# Antibody substitutions against a Youngiibacter DUF5655 domain-containing protein

Target: MDMLSADSLHRFFRADEGRVSLFCCIREAIGAFGDSNEQMGKSQISFGTRRKFAWVWMPVHTGKGRPEGCLVLTLSLRRKADSLRIAEAVEPYPGRWTTHIIISDARDIDDEVRGLIEEAYLLSK

Starting Fv, with heavy (HC) and light (LC) chains each numbered sequentially: VH: EVKLLESGGGLVQPGGSQKLSCAASGFTFSSFIMSWVRQAPGKGLEWIGEIIPLTGFKNYTPSLKDKFIISRDNAKNTLYLQMSKVRSEDTALYYCARYESPYTYYWGQGTTLTVSS VL: DIVMTQAAFSNPVTLGTSASISCRSSKSLVEKYGPMRLYWYLQKPGQSPQLLIYQVSKRASGVPDRFSSSGSGTDFTLRISRVEAEDVGVYYCAQTLEKHITFGGGTKLEIK

In silico complex, binder last:
Amino acid sequence: MDMLSADSLHRFFRADEGRVSLFCCIREAIGAFGDSNEQMGKSQISFGTRRKFAWVWMPVHTGKGRPEGCLVLTLSLRRKADSLRIAEAVEPYPGRWTTHIIISDARDIDDEVRGLIEEAYLLSK
Amino acid sequence: EVKLLESGGGLVQPGGSQKLSCAASGFTFSSFIMSWVRQAPGKGLEWIGEIIPLTGFKNYTPSLKDKFIISRDNAKNTLYLQMSKVRSEDTALYYCARYESPYTYYWGQGTTLTVSS
Amino acid sequence: DIVMTQAAFSNPVTLGTSASISCRSSKSLVEKYGPMRLYWYLQKPGQSPQLLIYQVSKRASGVPDRFSSSGSGTDFTLRISRVEAEDVGVYYCAQTLEKHITFGGGTKLEIK
């Protein structure tokens, strides 16, 4: 599986080494469930199998629950997940839930978040 | 079997430098957040810092960041703690620890650093 | 830095009765998106610390149900029902809100 290069990650995250490190931790957590393809867009990095299931991006505004250096992990789910970890969940199409989770520390990727990643991954196949 | 073995402690002079080591075995060392924690005689636990896998990015307790440098050598499965300008307050048992979610750690036995007067 | 404050000694308790250990943080641990990052560790004599409670109230794997914890904001309490001799040790609260761990000073459980 093709992973994005260290140089491209540094450019995407504007040389924020903490965010590059945090992204690598998210990538590792996603990779634990199986192979996926990374794709860099203008404002987000996506992960997909048959379908895209996860996106990592930088919020435009920080503060109020989005501290400096945080990332947003977005997951495609078939249900509205009920968790304190979810910053926002929207249903753009019936039965499709776009679920946003704030990751500001490598240890924010806990069993609850990993469970949501696995659910999104399995749904994408 | 997971093993963490700290070394490099002992008696040191004030103002000196010291480098502690932690030899790891029984797991994929390069994949884990590794931490240093110290405990002065008769005192509580003090987290020093951590080093993130893959990138080697480091986080420190802010008041300690100018005193300590954490590093890792994945080829040697070894975690390091470099300290400078040691003082009597640095006398402590120094633990190497492997992070496991959720904030569970596998701890070594520790190595004792004693700063003479 | 967030400061975590504990009394150095618990009120002495008789084996089989209940004990309570308090912890206060200098800053609210309430987060906008996620559970509070408040943890309890036990360091038994001659041993390294072990996790008892995570995220205020969740017991770590293998921890008996006689251990419980509650609190909100800045004030937290660990409760031990039916204290046993093996519960002797130093109890630390800790917070991880700011990308580093801050331990309280520890509270030694005293048995009458």

All structures and binding effects here are computed, not measured.

## Candidate 1

Problem: HC Glu50 forms a salt bridge with target Arg107 but sits near like-charged Asp105. HC Tyr103 packs against and hydrogen-bonds to that arginine. Is predicted binding preserved in HC p.Glu50Pro/p.Tyr103Val?

Solution: No, it falls sharply against the incumbent, here the starting design. No reliable pose emerges, probably because the arginine loses two partners.

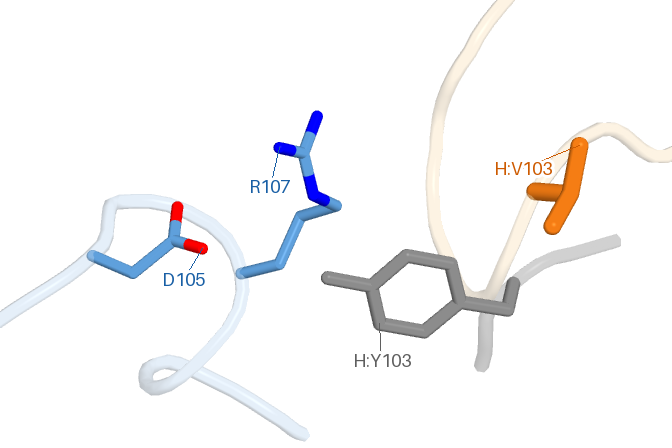
HC p.Tyr103Val overlaid on the earlier pose near target Asp105 and Arg107, with the old side chain gray, the new orange and the target blue. These views use one predicted model apiece and draw its polar contacts as dashes; the text follows the consensus of the predictions, so the two can differ.

## Candidate 2

Problem: HC Phe57 rests on target Glu17, Gly18 and Ser21, and LC Pro35 on target Leu84. Could you check whether HC p.Phe57Thr/LC p.Pro35Ile makes a stronger predicted partner than the incumbent?

Solution: No, a much weaker one, with uncertain placement. Losing either the aromatic face or proline's loop constraint could be responsible.

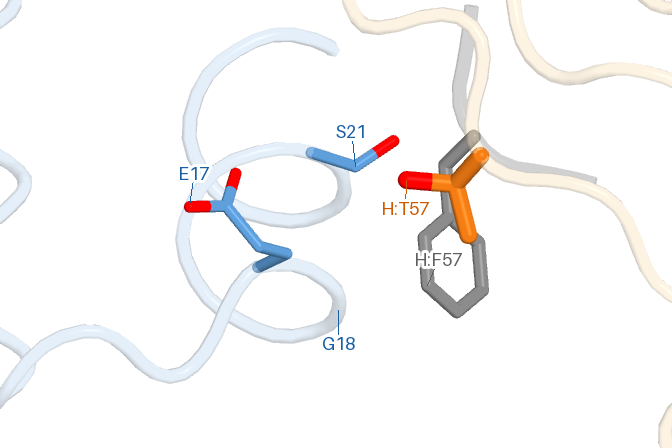
HC p.Phe57Thr overlaid on the earlier pose near target Glu17, Gly18 and Ser21.

## Candidate 3

Problem: LC Tyr33 packs against target Gly65, Ala87 and Ile102, while LC Pro35 meets target Leu84. Does LC p.Tyr33Glu/p.Pro35Thr improve modelled binding, or is it a liability?

Solution: It is a major liability, leaving no dependable pose. Charged and polar replacements plausibly suit this largely nonpolar patch poorly.

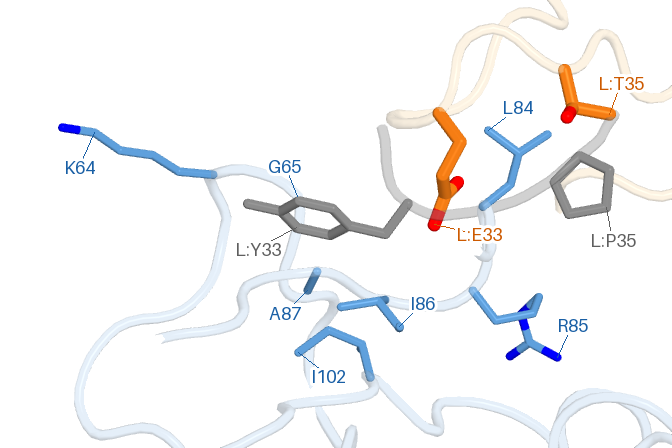
LC p.Tyr33Glu/p.Pro35Thr near target Gly65, Leu84, Ala87 and Ile102.

## Candidate 4

Problem: HC Ile33 grazes target Ala106 and Arg107. Does HC p.Ile33Val compromise predicted binding?

Solution: Yes, it does. Valine brushes only target Ala106. HC Thr55 trades target Cys24 for Val20, and new contacts form elsewhere, so the missing methyl may help seat the neighboring loop.

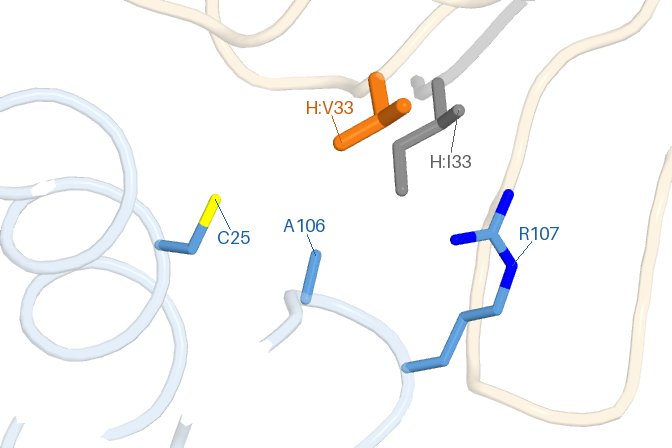
HC p.Ile33Val near target Cys25, Ala106 and Arg107.

## Candidate 5

Problem: HC Phe57 covers target Glu17, Gly18 and Ser21. Is HC p.Phe57Asp expected to bind worse than the incumbent?

Solution: Yes, far worse, with no trustworthy pose. Aspartate offers little packing surface and may repel target Glu17.

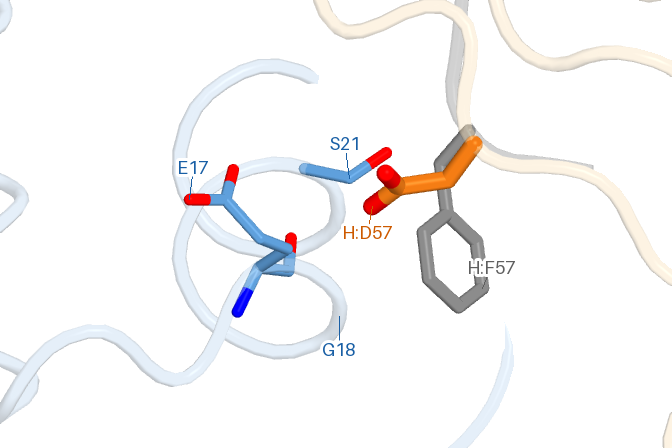
HC p.Phe57Asp overlaid on the earlier pose near target Glu17, Gly18 and Ser21.

## Candidate 6

Problem: HC Ile52 lightly contacts target Ser21, Cys25 and Ala106. LC Tyr33 lies against target Gly65, Ala87 and Ile102. Does HC p.Ile52Thr/LC p.Tyr33Asn give better predicted affinity than the incumbent?

Solution: No, much poorer, and the pose is unresolved. Both replacements are smaller and more polar, so either may sacrifice packing.

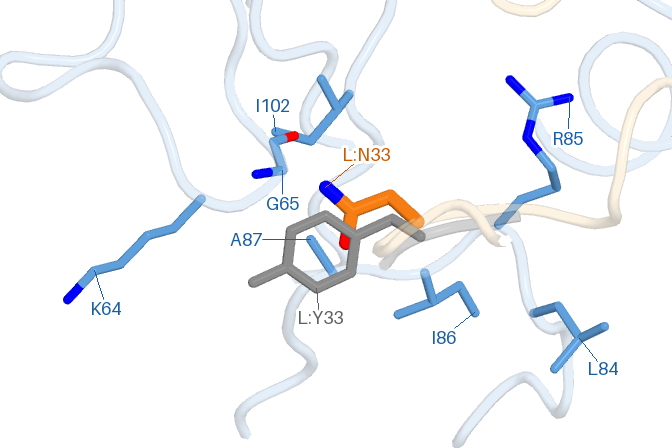
LC p.Tyr33Asn overlaid on the earlier pose near target Gly65, Ala87 and Ile102.

## Candidate 7

Problem: HC Glu50 pairs with target Arg107, close to acidic Asp105. Is modelled binding preserved in HC p.Glu50Tyr?

Solution: No, it is greatly reduced, without a credible pose. Like proline earlier, tyrosine removes the charge, suggesting that the salt bridge outweighs nearby repulsion.

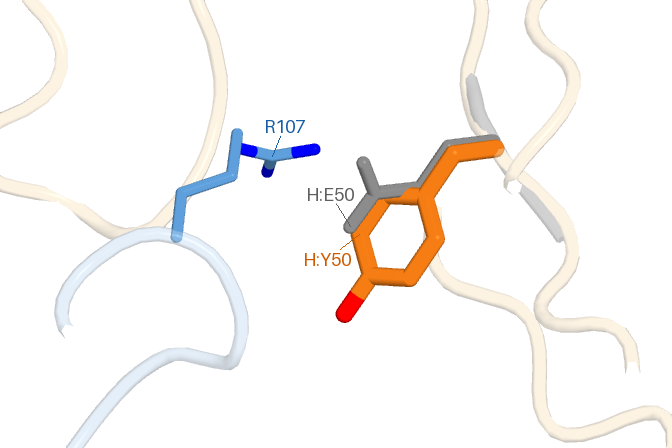
HC p.Glu50Tyr overlaid on the earlier pose near target Arg107.

## Candidate 8

Problem: LC Arg37 forms a salt bridge with target Asp108. Could you check whether LC p.Arg37Gln makes a stronger predicted partner than the incumbent?

Solution: No, a far weaker one that cannot be placed reliably. Glutamine can hydrogen-bond, but this acidic site apparently needs arginine's charge or reach.

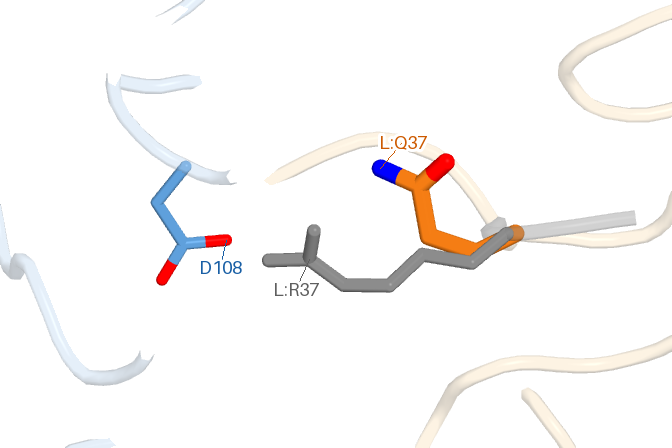
LC p.Arg37Gln near target Asp108.

## Candidate 9

Problem: HC Phe57 lies on the target helix at Glu17, Gly18 and Ser21. Does HC p.Phe57Leu help predicted binding, or is it a liability?

Solution: It is a liability. Leucine reaches the same residues, but HC Thr55 slips from target Cys24 to Val20, and LC Tyr33 leaves target Ile102. A flat ring may fit better over the exposed glycine.

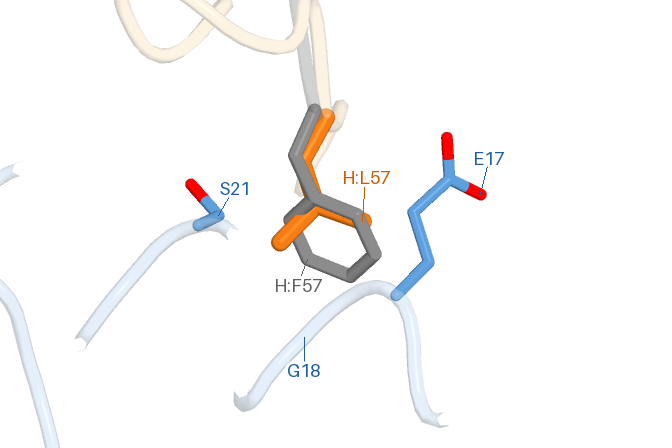
HC p.Phe57Leu near target Glu17, Gly18 and Ser21.

## Candidate 10

Problem: HC Tyr105 only skims target Arg107. Does HC p.Tyr105Phe compromise modelled binding?

Solution: No, it strengthens it, and this candidate becomes the incumbent. Phenylalanine makes no lasting target contact, so the benefit seems indirect. HC Ile33 now packs against target Ala106, HC Ser101 meets target Asp110, and LC Lys99 gains a backbone hydrogen bond with target Arg107. HC Glu50 also escapes its close approach to target Asp105.

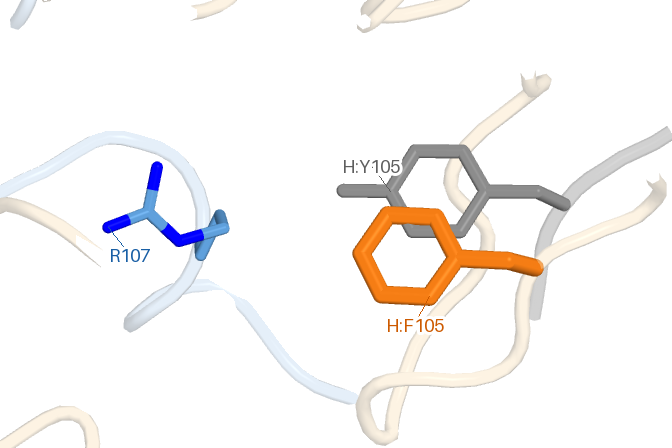
HC p.Tyr105Phe near target Arg107.

## Candidate 11

Problem: HC Ser101 touches target Asp110 and hydrogen-bonds to the backbone of target Asp111. LC Pro35 rests on target Leu84. Is HC p.Ser101Thr/LC p.Pro35Thr predicted to bind worse than the incumbent?

Solution: Yes, far worse, with no settled pose. The added methyl at HC 101 may crowd the interface, or the light-chain loop may need its proline.

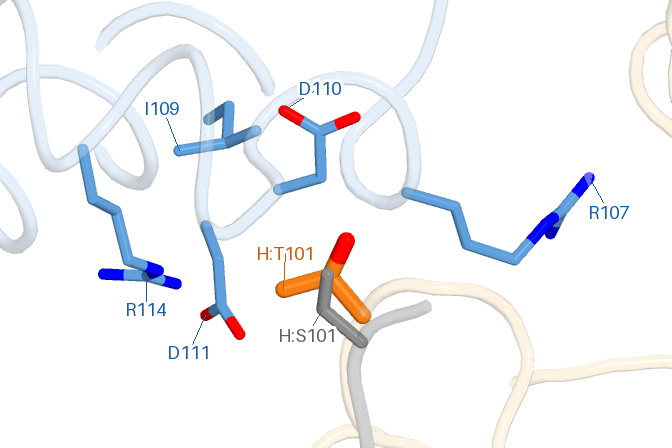
HC p.Ser101Thr overlaid on the earlier pose near target Asp110 and Asp111.

## Candidate 12

Problem: LC Tyr33 spans target Gly65, Ala87 and Ile102, and LC Lys99 makes a backbone hydrogen bond with target Arg107. Does LC p.Tyr33Ile/p.Lys99Ser give better computed affinity than the incumbent?

Solution: No, much poorer. Isoleucine retains only target Ala87, while serine merely brushes target Ser104, Asp105 and Arg107. Both shorter side chains may lack the necessary reach.

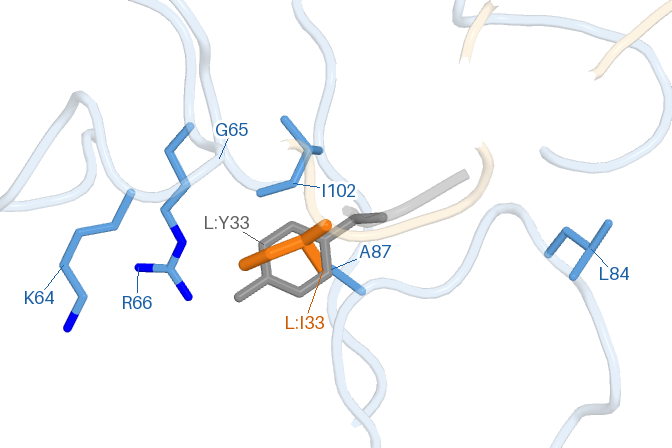
LC p.Tyr33Ile near target Gly65, Ala87 and Ile102.

## Candidate 13

Problem: HC Phe57 contacts target Glu17, Gly18 and Ser21, while LC Ile101 grazes target Arg107. Is predicted binding preserved in HC p.Phe57Tyr/LC p.Ile101Phe?

Solution: Preserved and improved, so both substitutions join the incumbent. Tyrosine keeps the helix contacts, phenylalanine packs against target Arg107, and LC Lys99 hydrogen-bonds to the target Ser104 backbone. HC Tyr103 loses its hydrogen bond to the arginine, and the new HC Ile33 and Ser101 packing disappears. Another ring beside arginine may compensate, though neither substitution is tested alone.

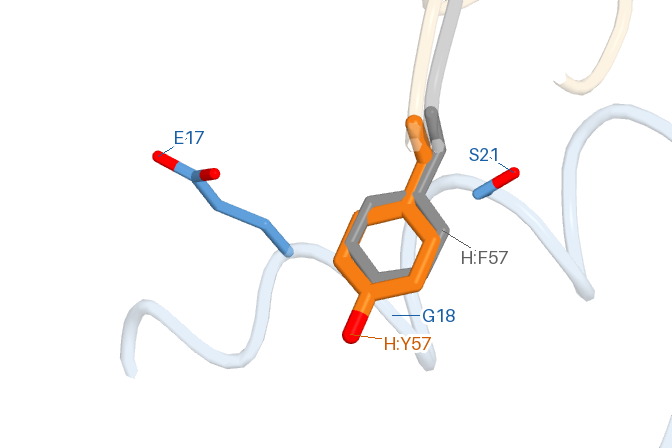
HC p.Phe57Tyr near target Glu17, Gly18 and Ser21.

## Candidate 14

Problem: HC Tyr103 leans on target Arg107, and LC Tyr33 on target Gly65 and Ala87. Could you check whether HC p.Tyr103Ile/LC p.Tyr33Asn makes a stronger predicted partner than the incumbent?

Solution: No, a much weaker one. Both replacements keep those neighbors, but perhaps cover them less well than rings do. The incumbent's salt bridge from LC Arg37 to target Asp105 goes, as does the LC Lys99 backbone bond with target Arg107.

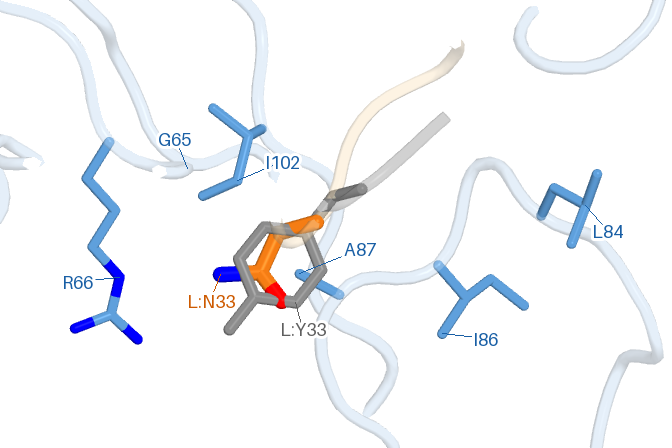
LC p.Tyr33Asn near target Gly65, Ala87 and Ile102.

## Candidate 15

Problem: Neither HC Gly56 nor LC Met36 consistently touches the target. Does HC p.Gly56Asn/LC p.Met36Ile improve modelled binding, or is it a liability?

Solution: It improves binding, and both substitutions are kept. Neither new residue makes steady contact, but HC Ile52 gains packing against target Ala106, and LC Pro35 against target Arg85. LC Arg37 loses its bridge to target Asp105. Either substitution may help by adjusting loop shape.

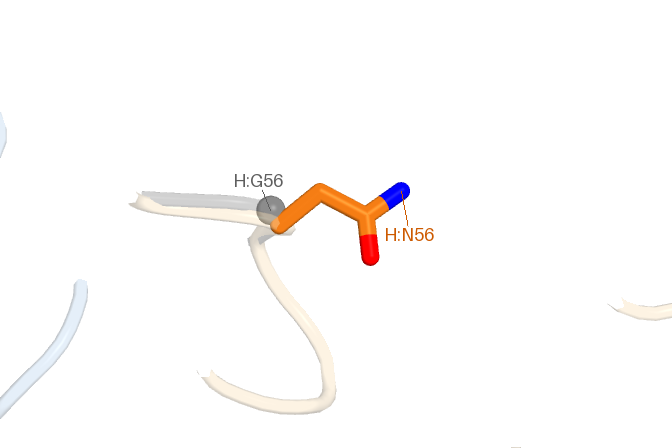
HC p.Gly56Asn, with no target residue close enough to draw.

## The resulting design

Candidate 15 is the best overall, with a confidently modelled interface and much stronger predicted binding than the start. It carries HC p.Gly56Asn/p.Phe57Tyr/p.Tyr105Phe and LC p.Met36Ile/p.Ile101Phe.

Final sequence: VH: EVKLLESGGGLVQPGGSQKLSCAASGFTFSSFIMSWVRQAPGKGLEWIGEIIPLTNYKNYTPSLKDKFIISRDNAKNTLYLQMSKVRSEDTALYYCARYESPYTFYWGQGTTLTVSS VL: DIVMTQAAFSNPVTLGTSASISCRSSKSLVEKYGPIRLYWYLQKPGQSPQLLIYQVSKRASGVPDRFSSSGSGTDFTLRISRVEAEDVGVYYCAQTLEKHFTFGGGTKLEIK

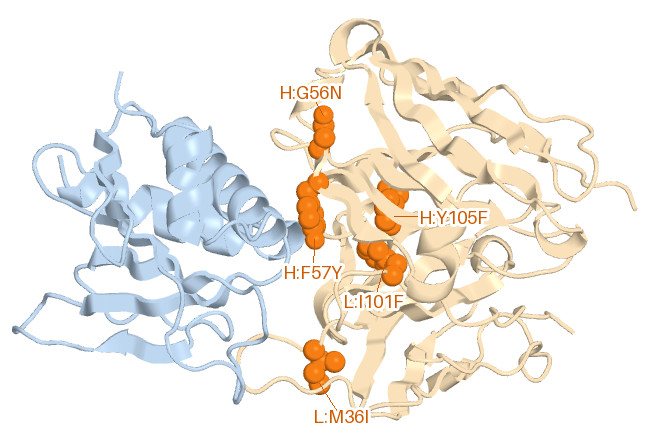
The final complex, with the target pale blue, the binder pale orange and substituted side chains as orange spheres.

## What the target favors

The predictions favor surrounding target Arg107 with an acid at HC 50 and aromatic rings at HC 99, HC 103 and LC 101. Target Asp108 favors arginine at LC 37.

On the target helix, Glu17, Gly18 and Ser21 favor a ring at HC 57, while HC Leu54 and Thr55 cover target Cys24. Target Gly65 and Ala87 suit tyrosine at LC 33, and target Leu84 suits LC Gly34 and Pro35, although LC 33 and 35 are only varied alongside other substitutions.

The predictions argue against neutralizing HC Glu50 or LC Arg37, replacing interface rings with smaller or acidic side chains, and shortening HC Ile33. They favor keeping these anchors while tuning the residues beside them.